Reading an antibody interface with rare lipoprotein A

The target is rare lipoprotein A from Enterobacterales, possibly a single domain of it: MSAPAAAASGRFVVQVGAVSDQTRAQQYQQRLSQQFSVPGRVIQNGAVWRIQLGPFASKAEASALQQRLQTEAQLQSFIASAQ

The starting antibody Fv, numbered sequentially along each chain: VH: EVQLQQSGPELVQPGASVKISCKTSGYDFSDDIMHWVKQSHGKSLEWIGGINPESDRTSYKQSFKDKATLTVDKSSSTAYMELNSLTSEDSAVYYCATLWVFYWGQGTLVTVSA VL: DILLTQSPAILSVSPGERVSFSCRASQSLGEGLHWFQQRINGSPRLLIEYADHRHSGIPSRFSGSGSGTDFTLTINSVESEDIADYYCQQSSGLAITFGSGTKLEIK

Computed backbone of the complex, before any changes:
């Protein structure tokens, strides 16, 4: 699902985790979005809630965030399609 | 309910190939990495590789790059692993796992014997 | 490559005892370490996600702690059904690592 309309036409998201509890997932996403100054969302897939940051227009932008996540927060992630 | 249903056990001869399937339901197959894991009898879990079903991008542990090939069929929500040039060292239970490795298939026993 | 070192290889305890499993990572994982149980002939079962959050349906006797490179799984009162192998695990993008496992035996 894209972010708010004005900013949200990117094709890439950075998936930073999956959590079995929706409230915990929302708290993590909000904390990460504030820390890294990026939009984010939680999306259910089966019994887990995926934490995604973005969307981004390019893989290069997504990769830059991925590096920041590793170096600043020691978080592992992968790049996925926003859609 | 998230389900990962693997194909049944395989008894094969050395030098042969085997293709193991992992059919999924209860979640969006295209949105998460499918991982494959080997467990030899009495031994620990060993990651083989993973595949992104949307892009078909794969990643393999170095020791498995020439042994395993991962593919997907998005239309049937099924992942596959092919193991080639089988030897007795390939005898193991093989698992598929997804959703950040939180959900696992039941395992597929492969036995390689002369 | 991230290495996960579990110790000890075997824990042998009496029912009702408190037991702890150690997992040490070769580089910092933050909170990104998970614990799995595998009973004989079973698939791995998620116990603890993100170092200290018990997965739904897991008994309260299981708990996790730690961050960075040092992580601990604890069973505060071991039951006979807890006989199993226990693994720590991490994932990064398309790659994952398992620890070598710790076997829990009941005396």
């Amino acid at each position: 699902m894209s972010a708010p309309a004005a900013a949200a036409s990117g094709r890439f998201v950075v998936q930073v985790g999956a959590v079995s509890d929706q409230t915990r997932a929302q708290q993590y996403q909000q904390r990460l979005s504030q820390q890294f100054s990026v939009p984010g969302r939680v999306i259910q897939n089966g019994a887990v809630w995926r934490i995604q940051l973005g969307p981004f227009a390019s893989k290069a932008e997504a990769s830059a965030l991925q590096q920041r996540l590793q170096t600043e927060a020691q978080l592992q992630s992968f790049i996925a399609s926003a859609q | 309910e998230v389900q990962l249903q693997q194909s049944g056990p395989e008894l094969v001869q050395p030098g042969a190939s085997v293709k193991i399937s992992c059919k999924t339901s209860g979640y969006d197959f295209s949105d998460d990495i499918m991982h494959w894991v080997k467990q030899s009898h009495g031994k620990s879990l060993e990651w083989i590789g993973g595949i992104n079903p949307e892009s078909d991008r794969t990643s393999y542990k170095q020791s498995f790059k020439d042994k395993a090939t991962l593919t997907v069929d998005k239309s049937s929500s099924t992942a596959y692993m092919e193991l080639n040039s089988l030897t007795s060292e390939d005898s193991a239970v093989y698992y598929c796992a997804t959703l950040w490795v939180f959900y696992w298939g039941q395992g597929t026993l492969v036995t390689v014997s002369a | 490559d991230i290495l996960l070192t579990q110790s000890p290889a075997i824990l042998s305890v009496s029912p009702g005892e408190r037991v702890s499993f150690s997992c040490r990572a070769s580089q910092s994982l933050g909170e990104g370490l998970h614990w799995f149980q595998q009973r004989i002939n079973g698939s791995p079962r998620l116990l603890i996600e993100y170092a200290d959050h018990r997965h739904s349906g897991i008994p309260s006797r299981f708990s996790g702690s730690g961050s960075g490179t040092d992580f601990t799984l604890t069973i505060n009162s071991v039951e006979s059904e807890d006989i199993a192998d226990y693994y720590c695990q991490q994932s990064s993008g398309l790659a994952i690592t398992f620890g070598s496992g710790t076997k829990l035996e009941i005396k």

Every structure and binding outcome here is a computer prediction, and none has been measured in an assay.

What is the expected affinity change for the mutant with heavy S55->D and light L29->Y?

Result: A predicted increase. Neither original residue holds a steady contact. Heavy D55 now brings a negative charge just within reach of target K59, and the larger light Y29 rests against target Q74. Elsewhere, heavy W100 and light S91 engage target Q76 and light Y50 meets target Y28, while light E49 loses its salt bridge to target R24. Either substitution could be responsible, and both enter the reference, the best design so far.

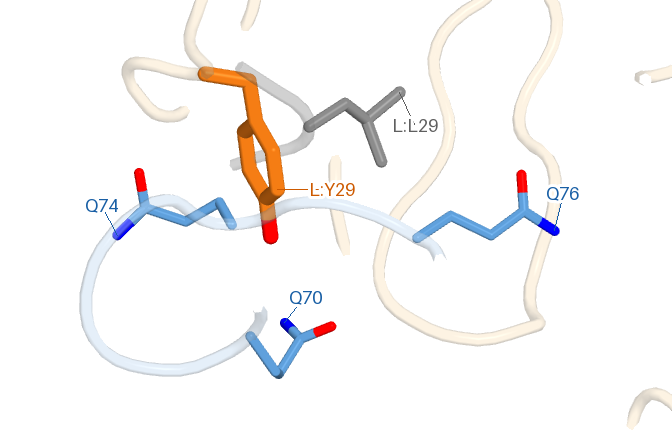
Light L29->Y near target Q70, Q74 and Q76, with the old side chain in gray, the new one in orange and the target in blue. In every panel, a dashed line is a polar contact in that particular model; the text goes by what most predictions agree on, which may be fewer bonds.

Is heavy W100->L something I'd regret ordering, binding-wise?

Result: Probably; predicted binding gets much worse. In CDR-H3, heavy W100 lies along the target strand from Q15 to A18, touches target Q76 and hydrogen bonds to the backbone of target G17. The mutant cannot be placed reliably on the target. Leucine has neither the broad ring nor its NH donor, and both plausibly matter over a glycine, which leaves the backbone exposed.

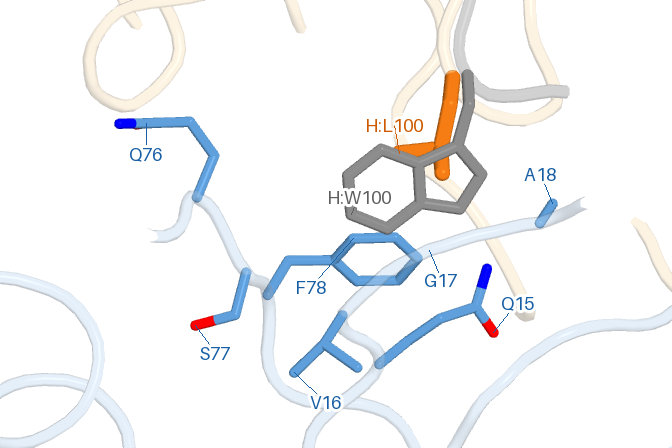
Heavy W100->L with target Q15 to A18 and Q76 to F78.

Is predicted binding lower or higher after heavy D32->N and light L94->R?

Result: Much lower. In the reference, heavy D32 only grazes target Q15 and F78, and light L94 skims target Q76 and S77. The mutant has no trustworthy bound position. Both substitutions make the binder more positive, but such faint contacts do not explain the drop or say which is to blame.

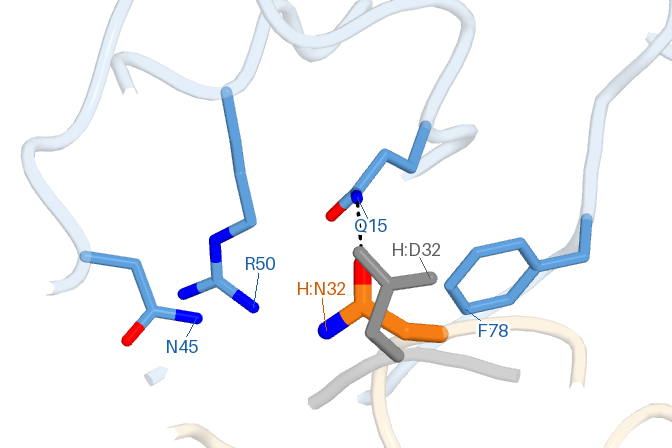
Heavy D32->N among target Q15, N45, R50 and F78.

Do heavy D28->T and light S91->L give better predicted affinity than the reference has?

Result: No, about equal affinity. Heavy position 28 bonds to target N45 through its backbone, which threonine does just as well. Light L91 still leans on target Q76 but cannot make serine's hydrogen bond, and heavy F102 picks up target A18. These changes may offset each other, and the reference stays.

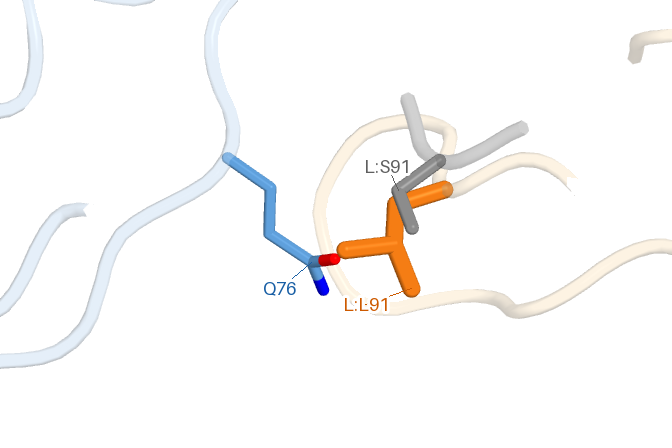
Light S91->L beside target Q76.

How is the computed favourability of binding affected by heavy D28->T, D31->L and E54->D?

Result: It goes up. Heavy T28 keeps the backbone bond to target N45. Heavy L31 gives up a salt bridge with target R50 and instead nestles against both N45 and R50, suggesting that nonpolar contact can replace a charge pair here. The shorter heavy D54 still hydrogen bonds to target S81, though no longer to its backbone, and light E49 regains its salt bridge to target R24. All three are carried forward, their individual shares unknown.

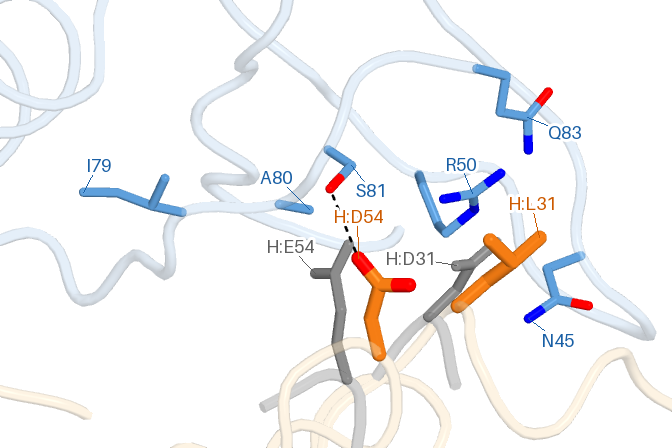
Heavy D31->L and E54->D with target N45, R50, I79, A80, S81 and Q83.

What affinity change is expected for light E31->A?

Result: None to speak of. Light E31 forms a salt bridge with target R31 and sits against target L75, whereas alanine only brushes L75. The charge pair apparently adds little, perhaps because water competes for both partners. The reference keeps its glutamate.

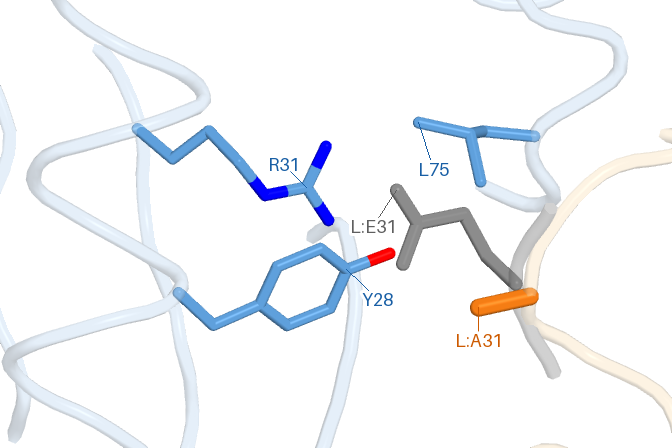
Light E31->A near target Y28, R31 and L75.

Would I regret ordering light L94->K?

Result: No, it improves predicted binding. In this reference, light L94 in CDR-L3 makes only glancing contact with target Q70. After the substitution, the backbones of light K94 and A95 hydrogen bond to target Q76. Light E49 also meets target V19, while heavy D32 loses a bond to target N45. The benefit seems to come from how the loop sits, since no new salt bridge appears. Light K94 joins the reference.

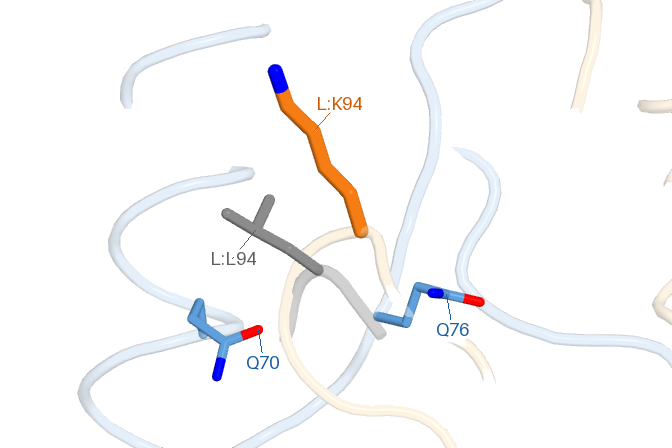
Light L94->K with target Q70 and Q76.

Is modelled binding lower or higher after heavy Y103->L and light S91->D?

Result: Far lower. Heavy Y103 rests on target A47, which leucine fails to reach. Light S91 hydrogen bonds to target Q76, but aspartate hardly meets it. Heavy W100 and light K94 also lose their contact with Q76, and light G93 lets go of target Q70. A charge may disturb this corner more than the earlier leucine did, although the lost tyrosine could also be responsible.

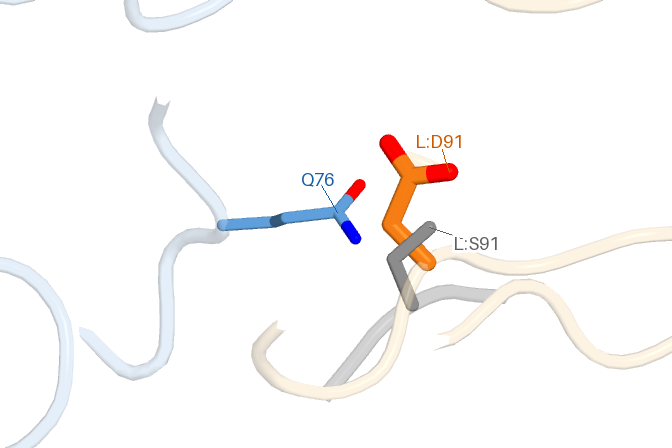
Light S91->D next to target Q76.

Do heavy F102->H and light S92->A beat the reference in predicted affinity?

Result: Yes, better affinity. Heavy H102 keeps phenylalanine's contact with target A18 and adds target V48, so a smaller, more polar ring seems to fit. Light position 92 stays marginal, with alanine just skimming target Q76. Elsewhere, light G30 gains a backbone-to-backbone bond with target A73, and heavy D54 recovers the backbone of target S81. Both substitutions are kept, even though heavy Y103 leaves target A47 and the hold of heavy W100 and light S91 on target Q76 loosens.

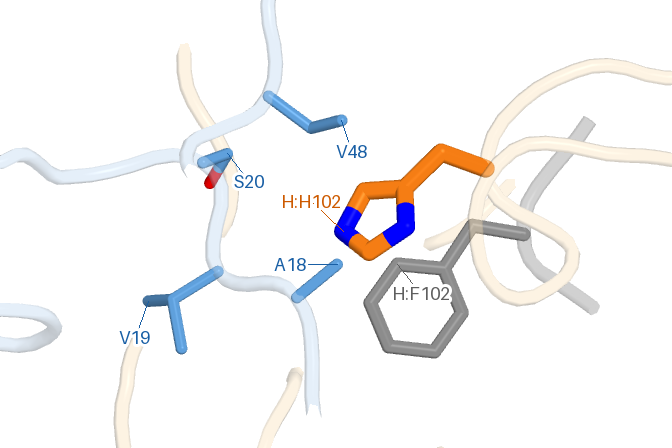
Heavy F102->H with target A18, V19, S20 and V48.

How does the computed favourability of binding respond to heavy D32->N with light H53->Y and A95->R?

Result: It goes down sharply. In the reference, heavy D32 hydrogen bonds to target Q15, light H53 contacts target D21 and R24, and the backbone of light A95 bonds to target Q76. The mutant yields no dependable complex to inspect. Heavy D32->N has now appeared in two large losses, but always in company.

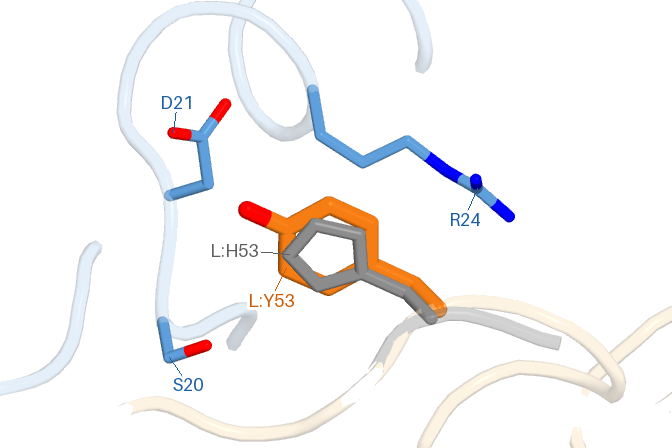
Light H53->Y near target S20, D21 and R24.

What is the expected affinity change for heavy I33->V with light Y29->F and G30->T?

Result: A large decrease. Heavy V33 still meets target F78, and light F29 grazes target Q74 much as tyrosine does. The clearer change is at light T30, which loses glycine's backbone bond to target A73. Light K94 and A95 also slip from target Q76. A branched side chain may prevent a close approach that glycine allows, though this mutant does not isolate that effect.

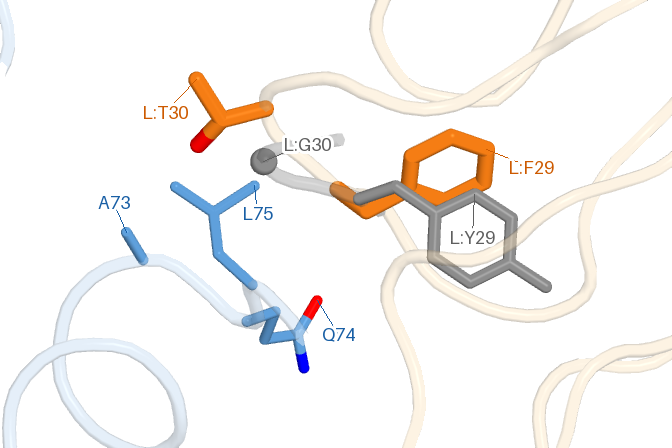
Light G30->T and Y29->F beside target A73, Q74 and L75.

Is light H53->Y alone an order I'd regret?

Result: Not really; predicted binding is essentially unchanged. Both rings lie against target D21 and R24. Histidine hydrogen bonds to R24 and tyrosine to D21, which looks like an even trade. The reference keeps histidine.

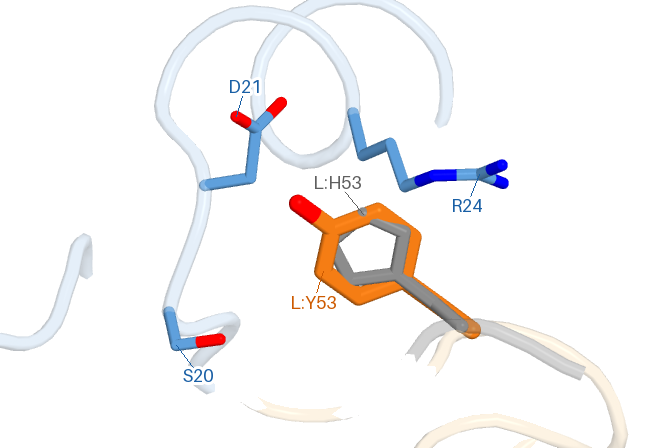
Light H53->Y with target S20, D21 and R24.

Is predicted binding lower or higher after heavy L99->G with light Y29->I and D52->S?

Result: Much lower. Heavy L99 fits against target N45 and V48, and glycine leaves both uncovered. Light I29 loses tyrosine's faint contact with target A73 and Q74, and light S52 cannot make aspartate's salt bridge to target R24. The bond from light G30 to target A73 goes too. A new salt bridge between heavy D32 and target R50 does not compensate, and any of the substitutions could carry the cost.

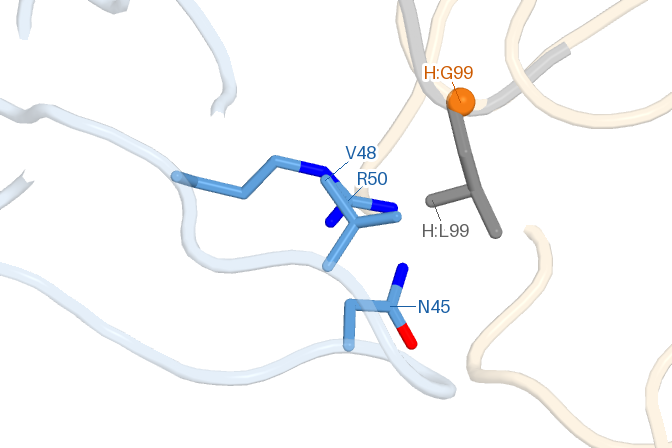
Heavy L99->G among target N45, V48 and R50.

Do heavy D32->N and light H53->Y together give better modelled affinity than the reference?

Result: No, far poorer affinity. Light Y53 makes the same contacts as it does alone. Heavy N32 bonds to target N45 in place of Q15, while light G30 and K94 release target A73 and Q76, respectively. Since the tyrosine is neutral by itself, suspicion falls on the asparagine.

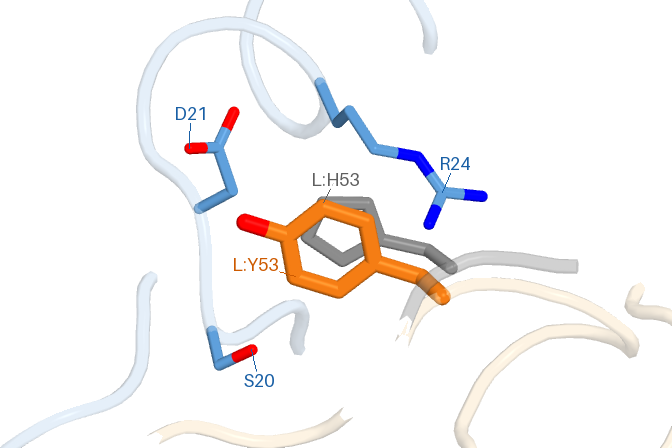
Light H53->Y alongside target S20, D21 and R24.

How is the computed favourability of binding affected by heavy L99->T and light Y29->S?

Result: It falls steeply. Heavy T99 meets target F78 instead of N45 and V48, and light S29 has no lasting contact. Heavy D32 trades target Q15 for R50, and light G30 again loses target A73. Shrinking these two positions together seems to shift the binder, but their effects remain entangled.

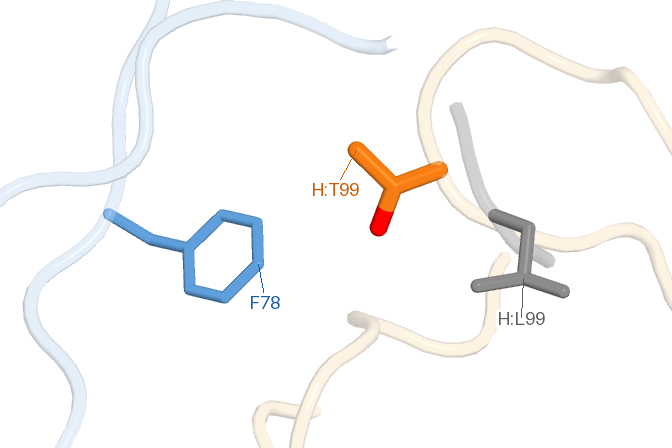
Heavy L99->T near target F78, with the old binder overlaid on the new pose.

What affinity change is expected for heavy D32->N alone?

Result: A large decrease. The hydrogen bond to target Q15 disappears, and asparagine only brushes target N45, R50 and F78. Light K94 and A95 also lose contacts with target Q76. The two side chains are nearly the same shape, so the negative charge probably matters, whether for accepting the bond from Q15 or for complementing nearby R50. This substitution could account for the losses in the earlier mutants carrying it.

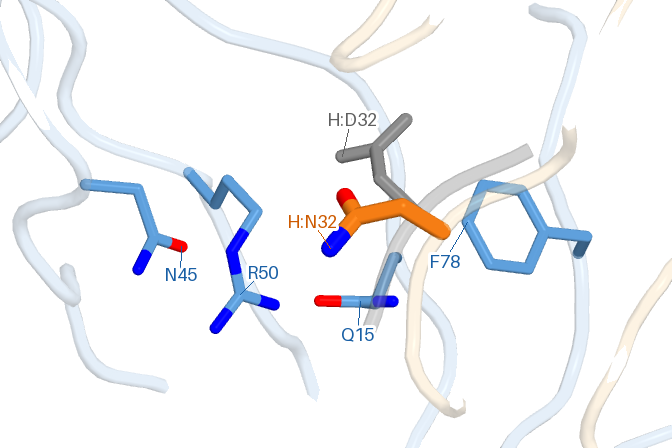
Heavy D32->N with target Q15, N45, R50 and F78.

The best design overall carries heavy D28->T, D31->L, E54->D, S55->D and F102->H, plus light L29->Y, S92->A and L94->K. Its modelled interface is confident, and it is predicted to bind far better than the start.

Its sequence is: VH: EVQLQQSGPELVQPGASVKISCKTSGYTFSLDIMHWVKQSHGKSLEWIGGINPDDDRTSYKQSFKDKATLTVDKSSSTAYMELNSLTSEDSAVYYCATLWVHYWGQGTLVTVSA VL: DILLTQSPAILSVSPGERVSFSCRASQSYGEGLHWFQQRINGSPRLLIEYADHRHSGIPSRFSGSGSGTDFTLTINSVESEDIADYYCQQSAGKAITFGSGTKLEIK

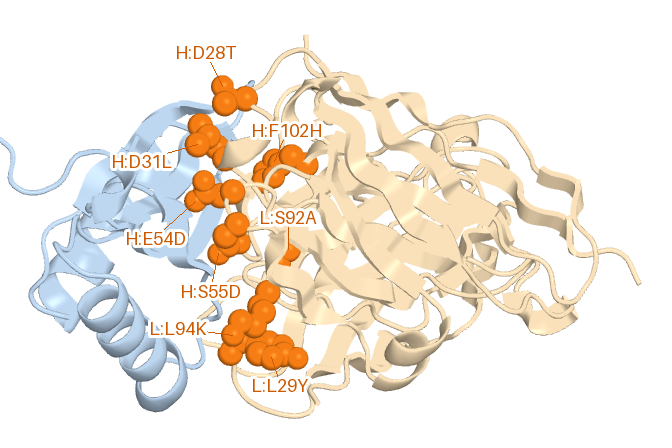
The final complex, with the target in pale blue, the binder in pale orange and side chains that differ from the start as orange spheres.

So what does this target want? The predictions most clearly favor tryptophan at heavy 100, over the target's Q15 to A18 strand, and aspartate at heavy 32, facing target Q15. They also favor lysine over leucine at light 94, with the CDR-L3 backbone bonded to target Q76.

Evidence from combined substitutions is softer. It favors leucines at heavy 31 and 99 around target N45, V48 and R50, histidine at heavy 102, and aspartates at heavy 54 and 55 toward target S81 and K59. On the light chain, it favors tyrosine at 29, glycine at 30 near target A73, and aspartate at 52 opposite target R24. Light 31 tolerates alanine, and light 53 accepts histidine or tyrosine.

The predictions argue against shrinking heavy W100 or neutralizing heavy D32, and more tentatively against trimming heavy L99 or Y103, enlarging light G30 or putting an acid at light 91.